# Side-chain swaps in a minibinder against an Evansella SRPBCC domain-containing protein

Target sequence: MSDQPFVYEVYINAAPEELWRAMTDGEYTKKVVGAREYRSEWKTGATIESWMENGNIDGRGKILKIEPPELLVYNWNDIHLGDELEPSVITYKIEKTDSENVVKLTVTHENLLGRNTEFWPIVISDIKSYMETGKSMFGQPGSNFG

Starting minibinder: GADEELKELEEFLEALLEFQEKNPKKAYLTLPMLLGLESGFDVLLEKKEEFESEESYEKAESLLRQVDAQIEIMIEKVKEQARREKRGEKPN

All structures and binding outcomes here come from computational prediction, and none from experiment.

## Target contacts along binder helices 2 and 3

The first design puts glutamate in place of binder Asp42, which hydrogen-bonds to target Asn54, and aspartate in place of binder Glu85, which rests on target Leu113 and Gly114. Compared with the parent sequence, here the starting binder, it shows a predicted loss of affinity. No reliable pose emerges. Both swaps keep their charge, so side-chain length may matter at one or both sites.

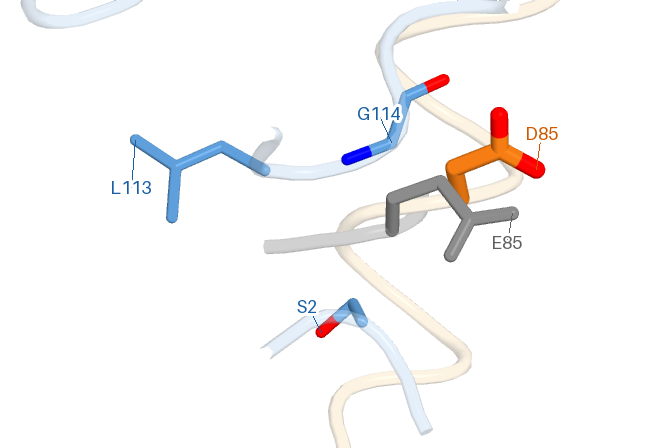
Aspartate in place of binder Glu85, near target Ser2, Leu113 and Gly114, with the old side chain gray, the new one orange and target residues blue. Dashes in these pictures mark polar contacts in a single prediction; the text goes by what most predictions agree on, which may be fewer bonds.

The next design has valine in place of binder Phe12, tyrosine in place of Lys79 and glutamine in place of Lys86. The old residues respectively lie on target Pro141, pack against target Leu81 and Glu84, and graze Glu84. Predicted binding trails far behind that of the parent sequence. The pose is again uncertain, though removing two positive charges near an acidic residue could contribute.

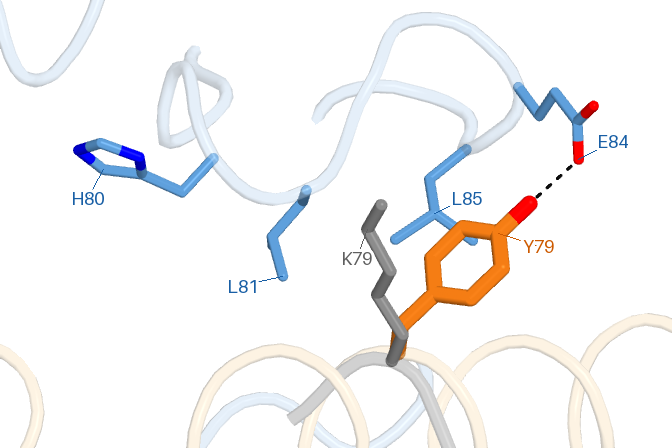
Tyrosine in place of binder Lys79, near target His80, Leu81, Glu84 and Leu85.

Tyrosine in place of binder Phe19 and phenylalanine in place of Pro91 alter two sites without lasting target contact. Against the parent sequence, this variant is predicted to bind tighter, and both swaps are carried forward. Neither new residue engages the target, and binder Met33 loses contact with target Phe119, so the contacts leave the gain unexplained.

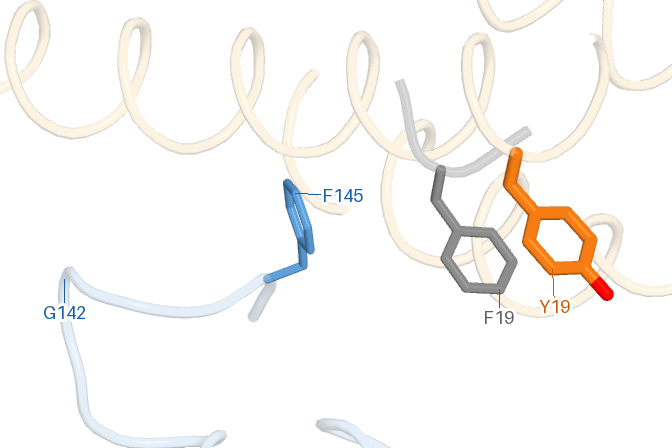
Tyrosine in place of binder Phe19, shown with target Gly142 and Phe145.

Phenylalanine in place of binder Pro32, whose backbone hydrogen-bonds to target Arg36, is paired with glutamine in place of Glu38, which skims target Asn54 and Asn56. The pair is favorable for predicted binding and joins the parent sequence. Binder Phe32 keeps the backbone bond and packs against target Gly34, Arg36 and Phe119, while binder Gln38 remains peripheral. The pose shifts, bringing binder Tyr28 onto target Asp78 and Arg115. Added aromatic packing is a plausible cause, although neither swap is tested alone.

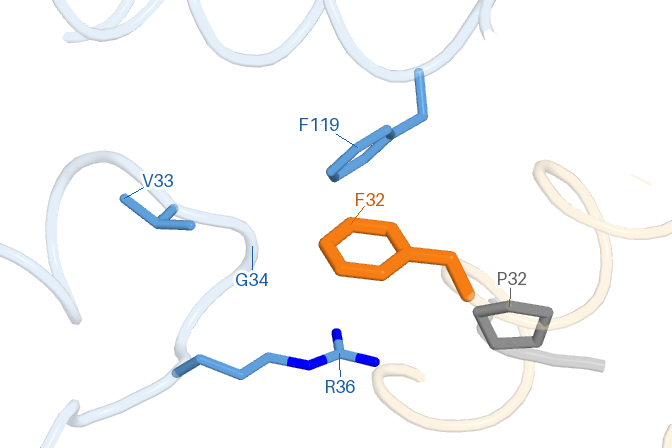
Phenylalanine in place of binder Pro32, near target Val33, Gly34, Arg36 and Phe119.

## The Pro141 loop and the Leu113 patch of the target

Isoleucine in place of binder Phe12, now lying on target Pro141 and Phe145, accompanies asparagine in place of Leu37, which grazes Pro141. Relative to the parent sequence, this binder shows essentially no change in predicted affinity. Binder Ile12 only brushes the loop and Asn37 makes no lasting contact. Binder Met33 moves onto target Pro141, perhaps compensating.

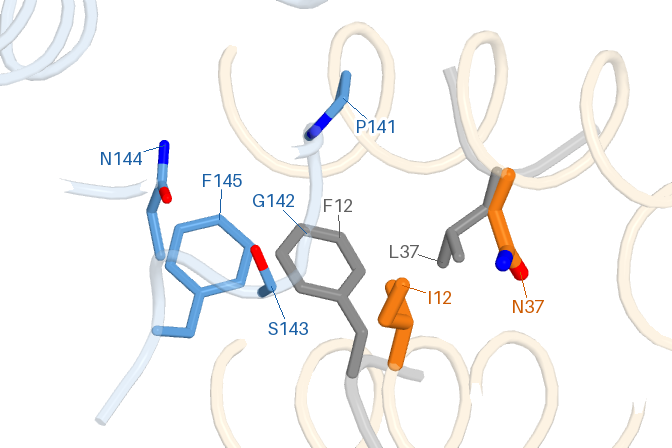
Isoleucine in place of binder Phe12 and asparagine in place of Leu37, near target residues Pro141 through Phe145.

Another design has isoleucine in place of binder Leu37, at the edge of target Pro141, and leucine in place of Lys86, which rests on target Leu113. Its modelled binding resembles that of the parent sequence. Binder Ile37 grazes target Phe145, and binder Phe12 leaves Pro141. Binder Leu86 still meets target Leu113, suggesting that a hydrocarbon chain suffices there without the charge.

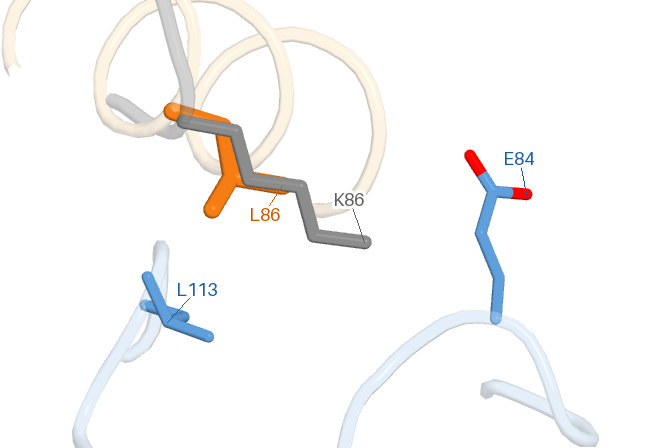
Leucine in place of binder Lys86, near target Glu84 and Leu113.

Glutamine in place of binder Leu31, which packs against target Leu81, comes with alanine in place of Glu85, which touches target Leu113 and hydrogen-bonds to the Gly114 backbone. Of this variant and the parent sequence, the variant is expected to bind more weakly. Binder Gln31 loses its contact, and Ala85 retains Leu113 but cannot make the side-chain hydrogen bond. Either loss could be responsible.

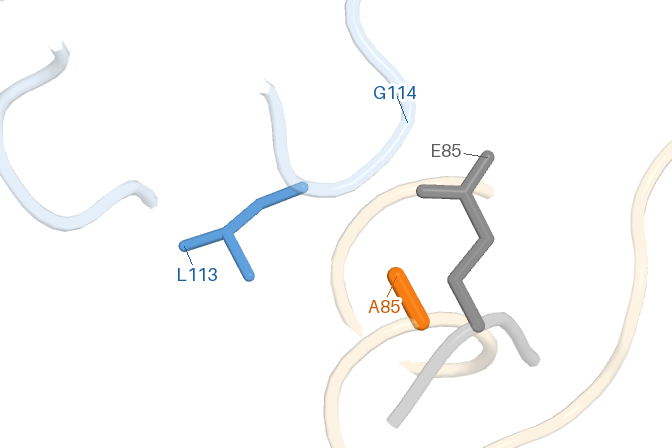
Alanine in place of binder Glu85, near target Leu113 and Gly114.

## The target's Asp78 and Phe119 surfaces

Arginine in place of binder Leu31, the neighbor of target Leu81, is combined with aspartate in place of Gln38, which skims target Asn54 and Asn56. The combination is neutral for predicted binding. Binder Arg31 keeps Leu81 and adds a salt bridge to target Asp78, while binder Asp38 stays marginal. The arginine's long chain apparently substitutes for leucine, and the cost of stripping water from the charges may offset the bridge.

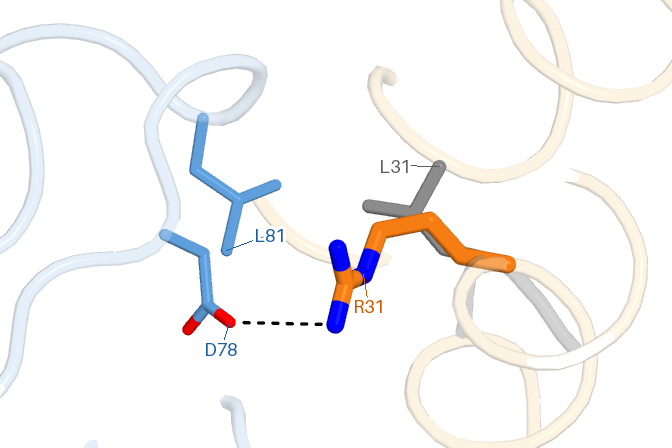
Arginine in place of binder Leu31, near target Asp78 and Leu81.

The following design has valine in place of binder Glu8, isoleucine in place of Leu29 and phenylalanine in place of Arg83. Glu8 grazes target Gly142, Leu29 packs against target Phe119 and Ile122 with a backbone bond to Asn116, and Arg83 forms a salt bridge with target Glu84. Predicted affinity is about unchanged from the parent sequence. Binder Ile29 keeps the packing without the bond, and Val8 and Phe83 make no stable contact, so the salt bridge appears dispensable.

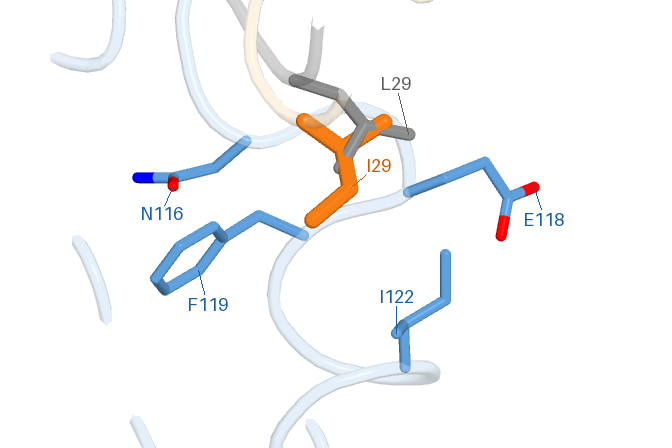
Isoleucine in place of binder Leu29, near target Asn116, Glu118, Phe119 and Ile122.

Lysine in place of binder Phe12, which covers target Pro141 and Phe145, is paired with glutamate in place of Tyr28. That tyrosine hydrogen-bonds to target Asp78 and, through its backbone, Asn116, and packs against Leu81 and Arg115. Modelled binding falls short of that of the parent sequence. Binder Lys12 touches target Pro141 and bonds to the Gln140 backbone. Binder Glu28 retains Arg115 and Asn116 but loses Asp78 and Leu81. Trading a ring and hydrogen-bond donor for an acid near Asp78 is the likelier cause, though it is not isolated.

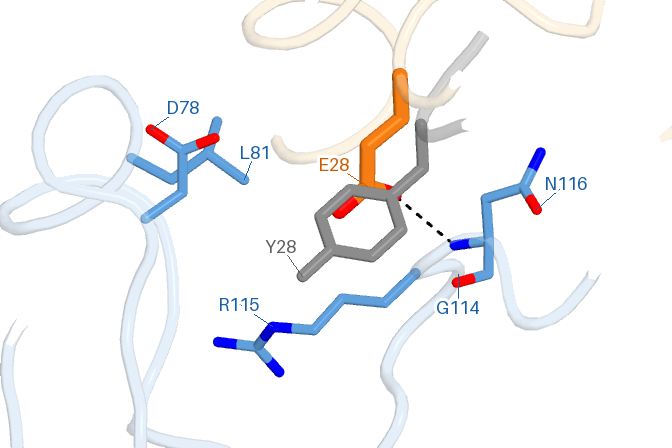
Glutamate in place of binder Tyr28, near target Asp78, Leu81, Gly114, Arg115 and Asn116.

## Around target Met52, His80 and the neighboring loops

Lysine in place of binder Val43, which lies on target Glu53 and Asn54, accompanies methionine in place of Gln81, which lies on target Gly114. This variant and the parent sequence are predicted to bind about equally. Both new residues keep the old contacts, and binder Lys43 forms no salt bridge with Glu53, suggesting loose chemical requirements at these sites.

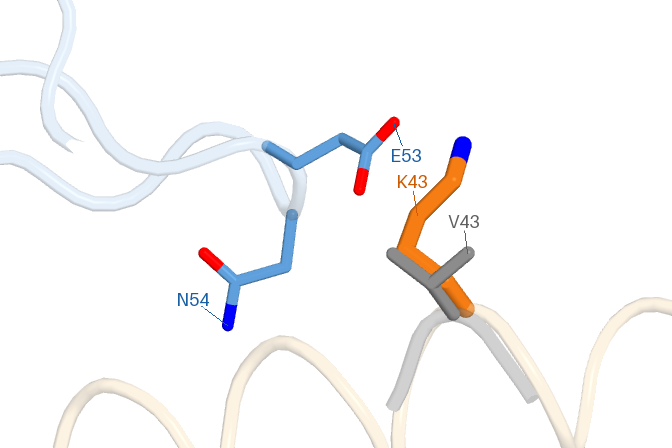
Lysine in place of binder Val43, near target Glu53 and Asn54.

A further design has lysine in place of binder Leu9, histidine in place of Phe12 and isoleucine in place of Val43. Leu9 grazes target Pro141, Phe12 covers Pro141 and Phe145, and Val43 meets Glu53 and Asn54. Together the swaps leave predicted binding about level. Binder Lys9 has no lasting contact, His12 only brushes Pro141 and Ile43 keeps both partners. Close packing by helix 1 therefore seems optional.

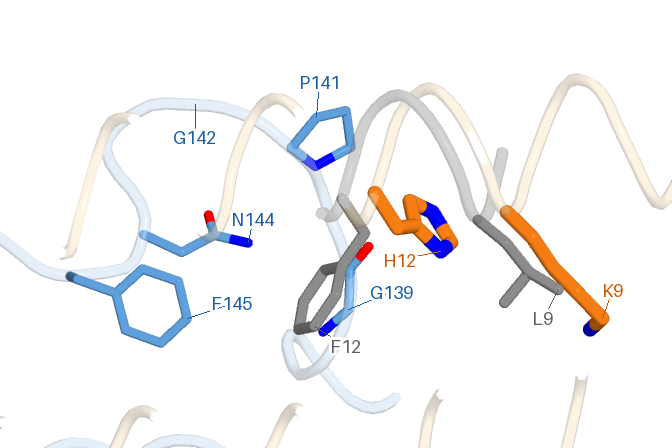
Histidine in place of binder Phe12 and lysine in place of Leu9, near target Gly139, Pro141, Gly142, Asn144 and Phe145.

Valine in place of binder Leu35, valine in place of Ile75 and glycine in place of Phe91 all reduce bulk. Leu35 packs against target Met52 and His80, Ile75 meets His80 and Leu81, and Phe91 has no stable partner. Compared with the parent sequence, this binder shows a predicted gain in affinity, and all three swaps are carried forward. Both valines retain their contacts, and Val35 adds target Asp58. Binder Tyr28, Phe32 and Ile71 newly reach target Phe119, Val123 and His80, respectively. Smaller side chains may let the helices settle more snugly, but no single swap can be credited.

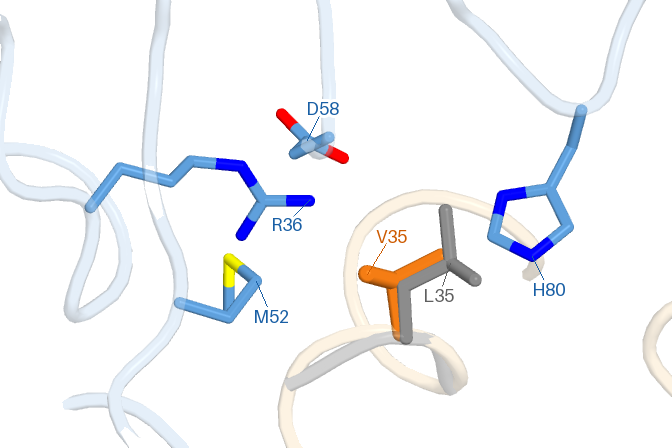
Valine in place of binder Leu35, near target Arg36, Met52, Asp58 and His80.

## The target's Phe119 helix and the interface rim

Isoleucine in place of binder Phe32, which spans target Gly34, Arg36, Phe119 and Val123, comes with methionine in place of Glu85, which touches target Leu113 and bonds to the Gly114 backbone. Predicted binding trails that of the parent sequence. Binder Ile32 keeps only Phe119 and the backbone bond to Arg36, while Met85 merely skims the target. Reduced packing and the missing Gly114 bond may both contribute.

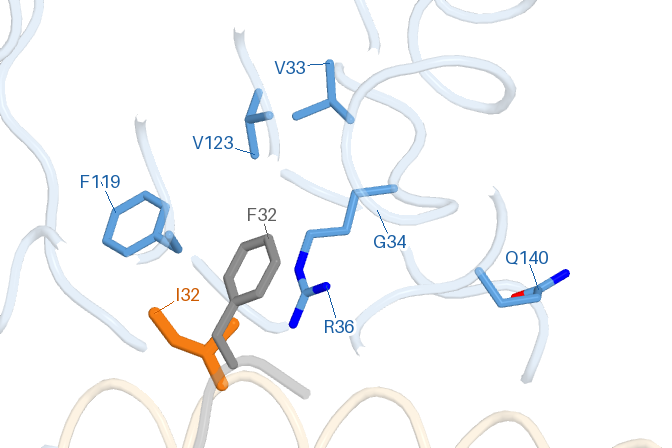
Isoleucine in place of binder Phe32, near target Val33, Gly34, Arg36, Phe119, Val123 and Gln140.

Serine in place of binder Lys26, which rests on target Glu118, is combined with asparagine in place of Ala27, which grazes target Asn116. The variant is expected to bind about as well as the parent sequence. Binder Ser26 hydrogen-bonds to Glu118 and Asn27 remains marginal, probably an even exchange of contacts.

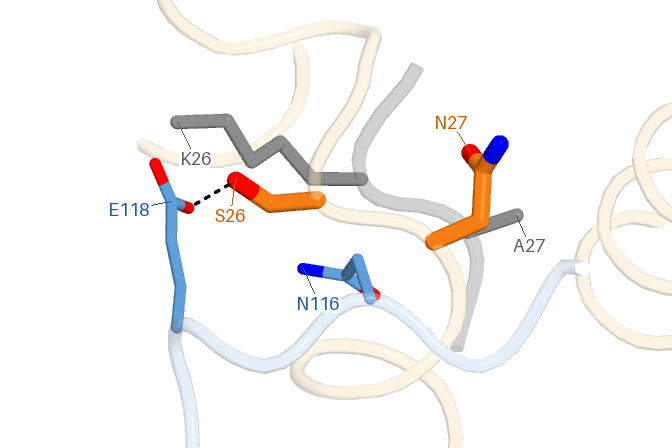
Serine in place of binder Lys26 and asparagine in place of Ala27, near target Asn116 and Glu118.

Methionine in place of binder Leu29 accompanies asparagine in place of Met33. Leu29 packs against target Glu118 and Phe119 with a backbone bond to Asn116, and Met33 touches target Ile122 and Gln140. The pair is neutral for modelled binding. Binder Met29 loses the bond but extends its packing to Ile122, possibly covering for Asn33, which only brushes target Phe145.

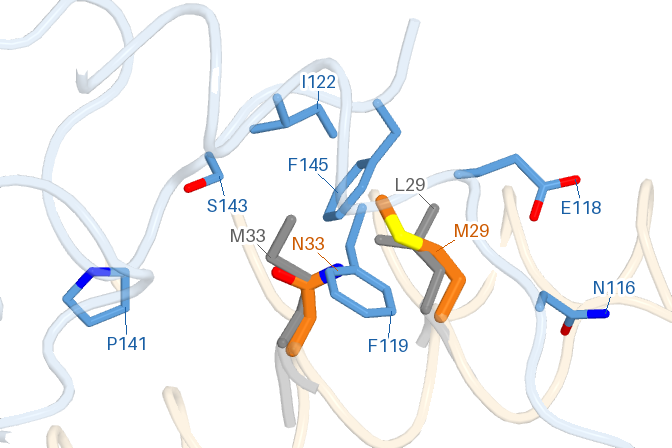
Methionine in place of binder Leu29 and asparagine in place of Met33, near target Asn116, Glu118, Phe119, Ile122, Pro141 and Phe145.

Arginine in place of binder Phe12, serine in place of Gly36 and arginine in place of Glu89 make up another design. Phe12 lies on target Pro141, Gly36 skims Met52, Pro141 and Gly142, and Glu89 sits near the like-charged target Asp3. Predicted affinity is essentially that of the parent sequence. Binder Arg12 meets target Gly142 and Ser143, and binder Ser36 hydrogen-bonds to target Gly34 and Arg36. Binder Arg89 forms a salt bridge with target Asp3, bonds to Asn111 and touches Leu113. These polar bonds may simply replace bonds to water.

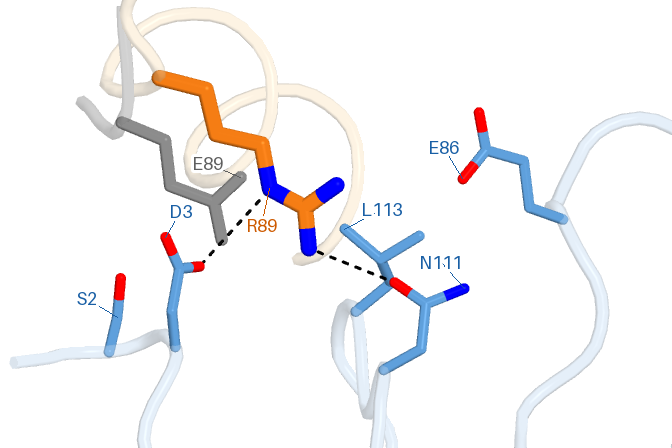
Arginine in place of binder Glu89, near target Ser2, Asp3, Glu86, Asn111 and Leu113.

## The complete interface

The best design carries Tyr19, Phe32, Val35, Gln38, Val75 and Gly91. It has a confidently modelled interface and is predicted to bind far better than the starting binder.

Best design: GADEELKELEEFLEALLEYQEKNPKKAYLTLFMLVGLQSGFDVLLEKKEEFESEESYEKAESLLRQVDAQIEIMVEKVKEQARREKRGEKGN

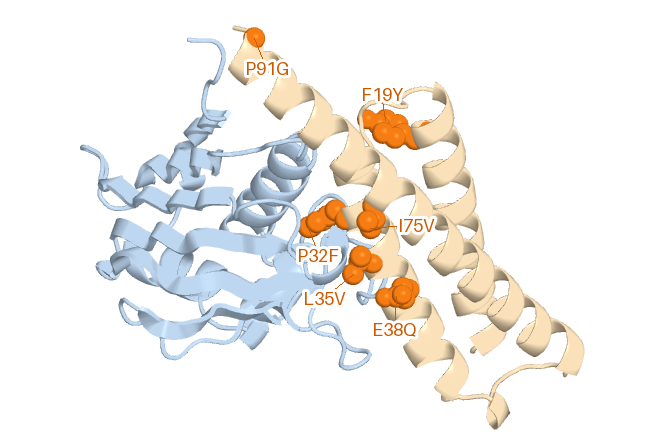
The final complex, with the target pale blue, the binder pale orange and side chains that differ from the start as orange spheres.

Because every design combines swaps, preferences at single positions remain inferences. The predictions favor two aromatic anchors on binder helix 2: phenylalanine at 32, spanning target Gly34, Arg36, Phe119 and Val123, and tyrosine at 28, bonding to target Asp78 while packing against Leu81 and Phe119. They favor compact valines at binder 35 and 75 beside target His80, a nonpolar chain at 29 against Phe119, and a side chain at 31 that keeps contact with Leu81. On helix 3 they favor glutamate at 85, which reaches the target Gly114 backbone.

The predictions argue against an acid at binder 28, a smaller residue at 32, and replacing Glu85, since aspartate, alanine and methionine there each appear in designs modelled to bind more weakly. Binder Asp42 and Lys79 are worth keeping on thinner evidence. Binder positions 26, 37, 43 and 83 appear tolerant, and designs adding salt bridges to target Asp78 or Asp3 bring no predicted gain.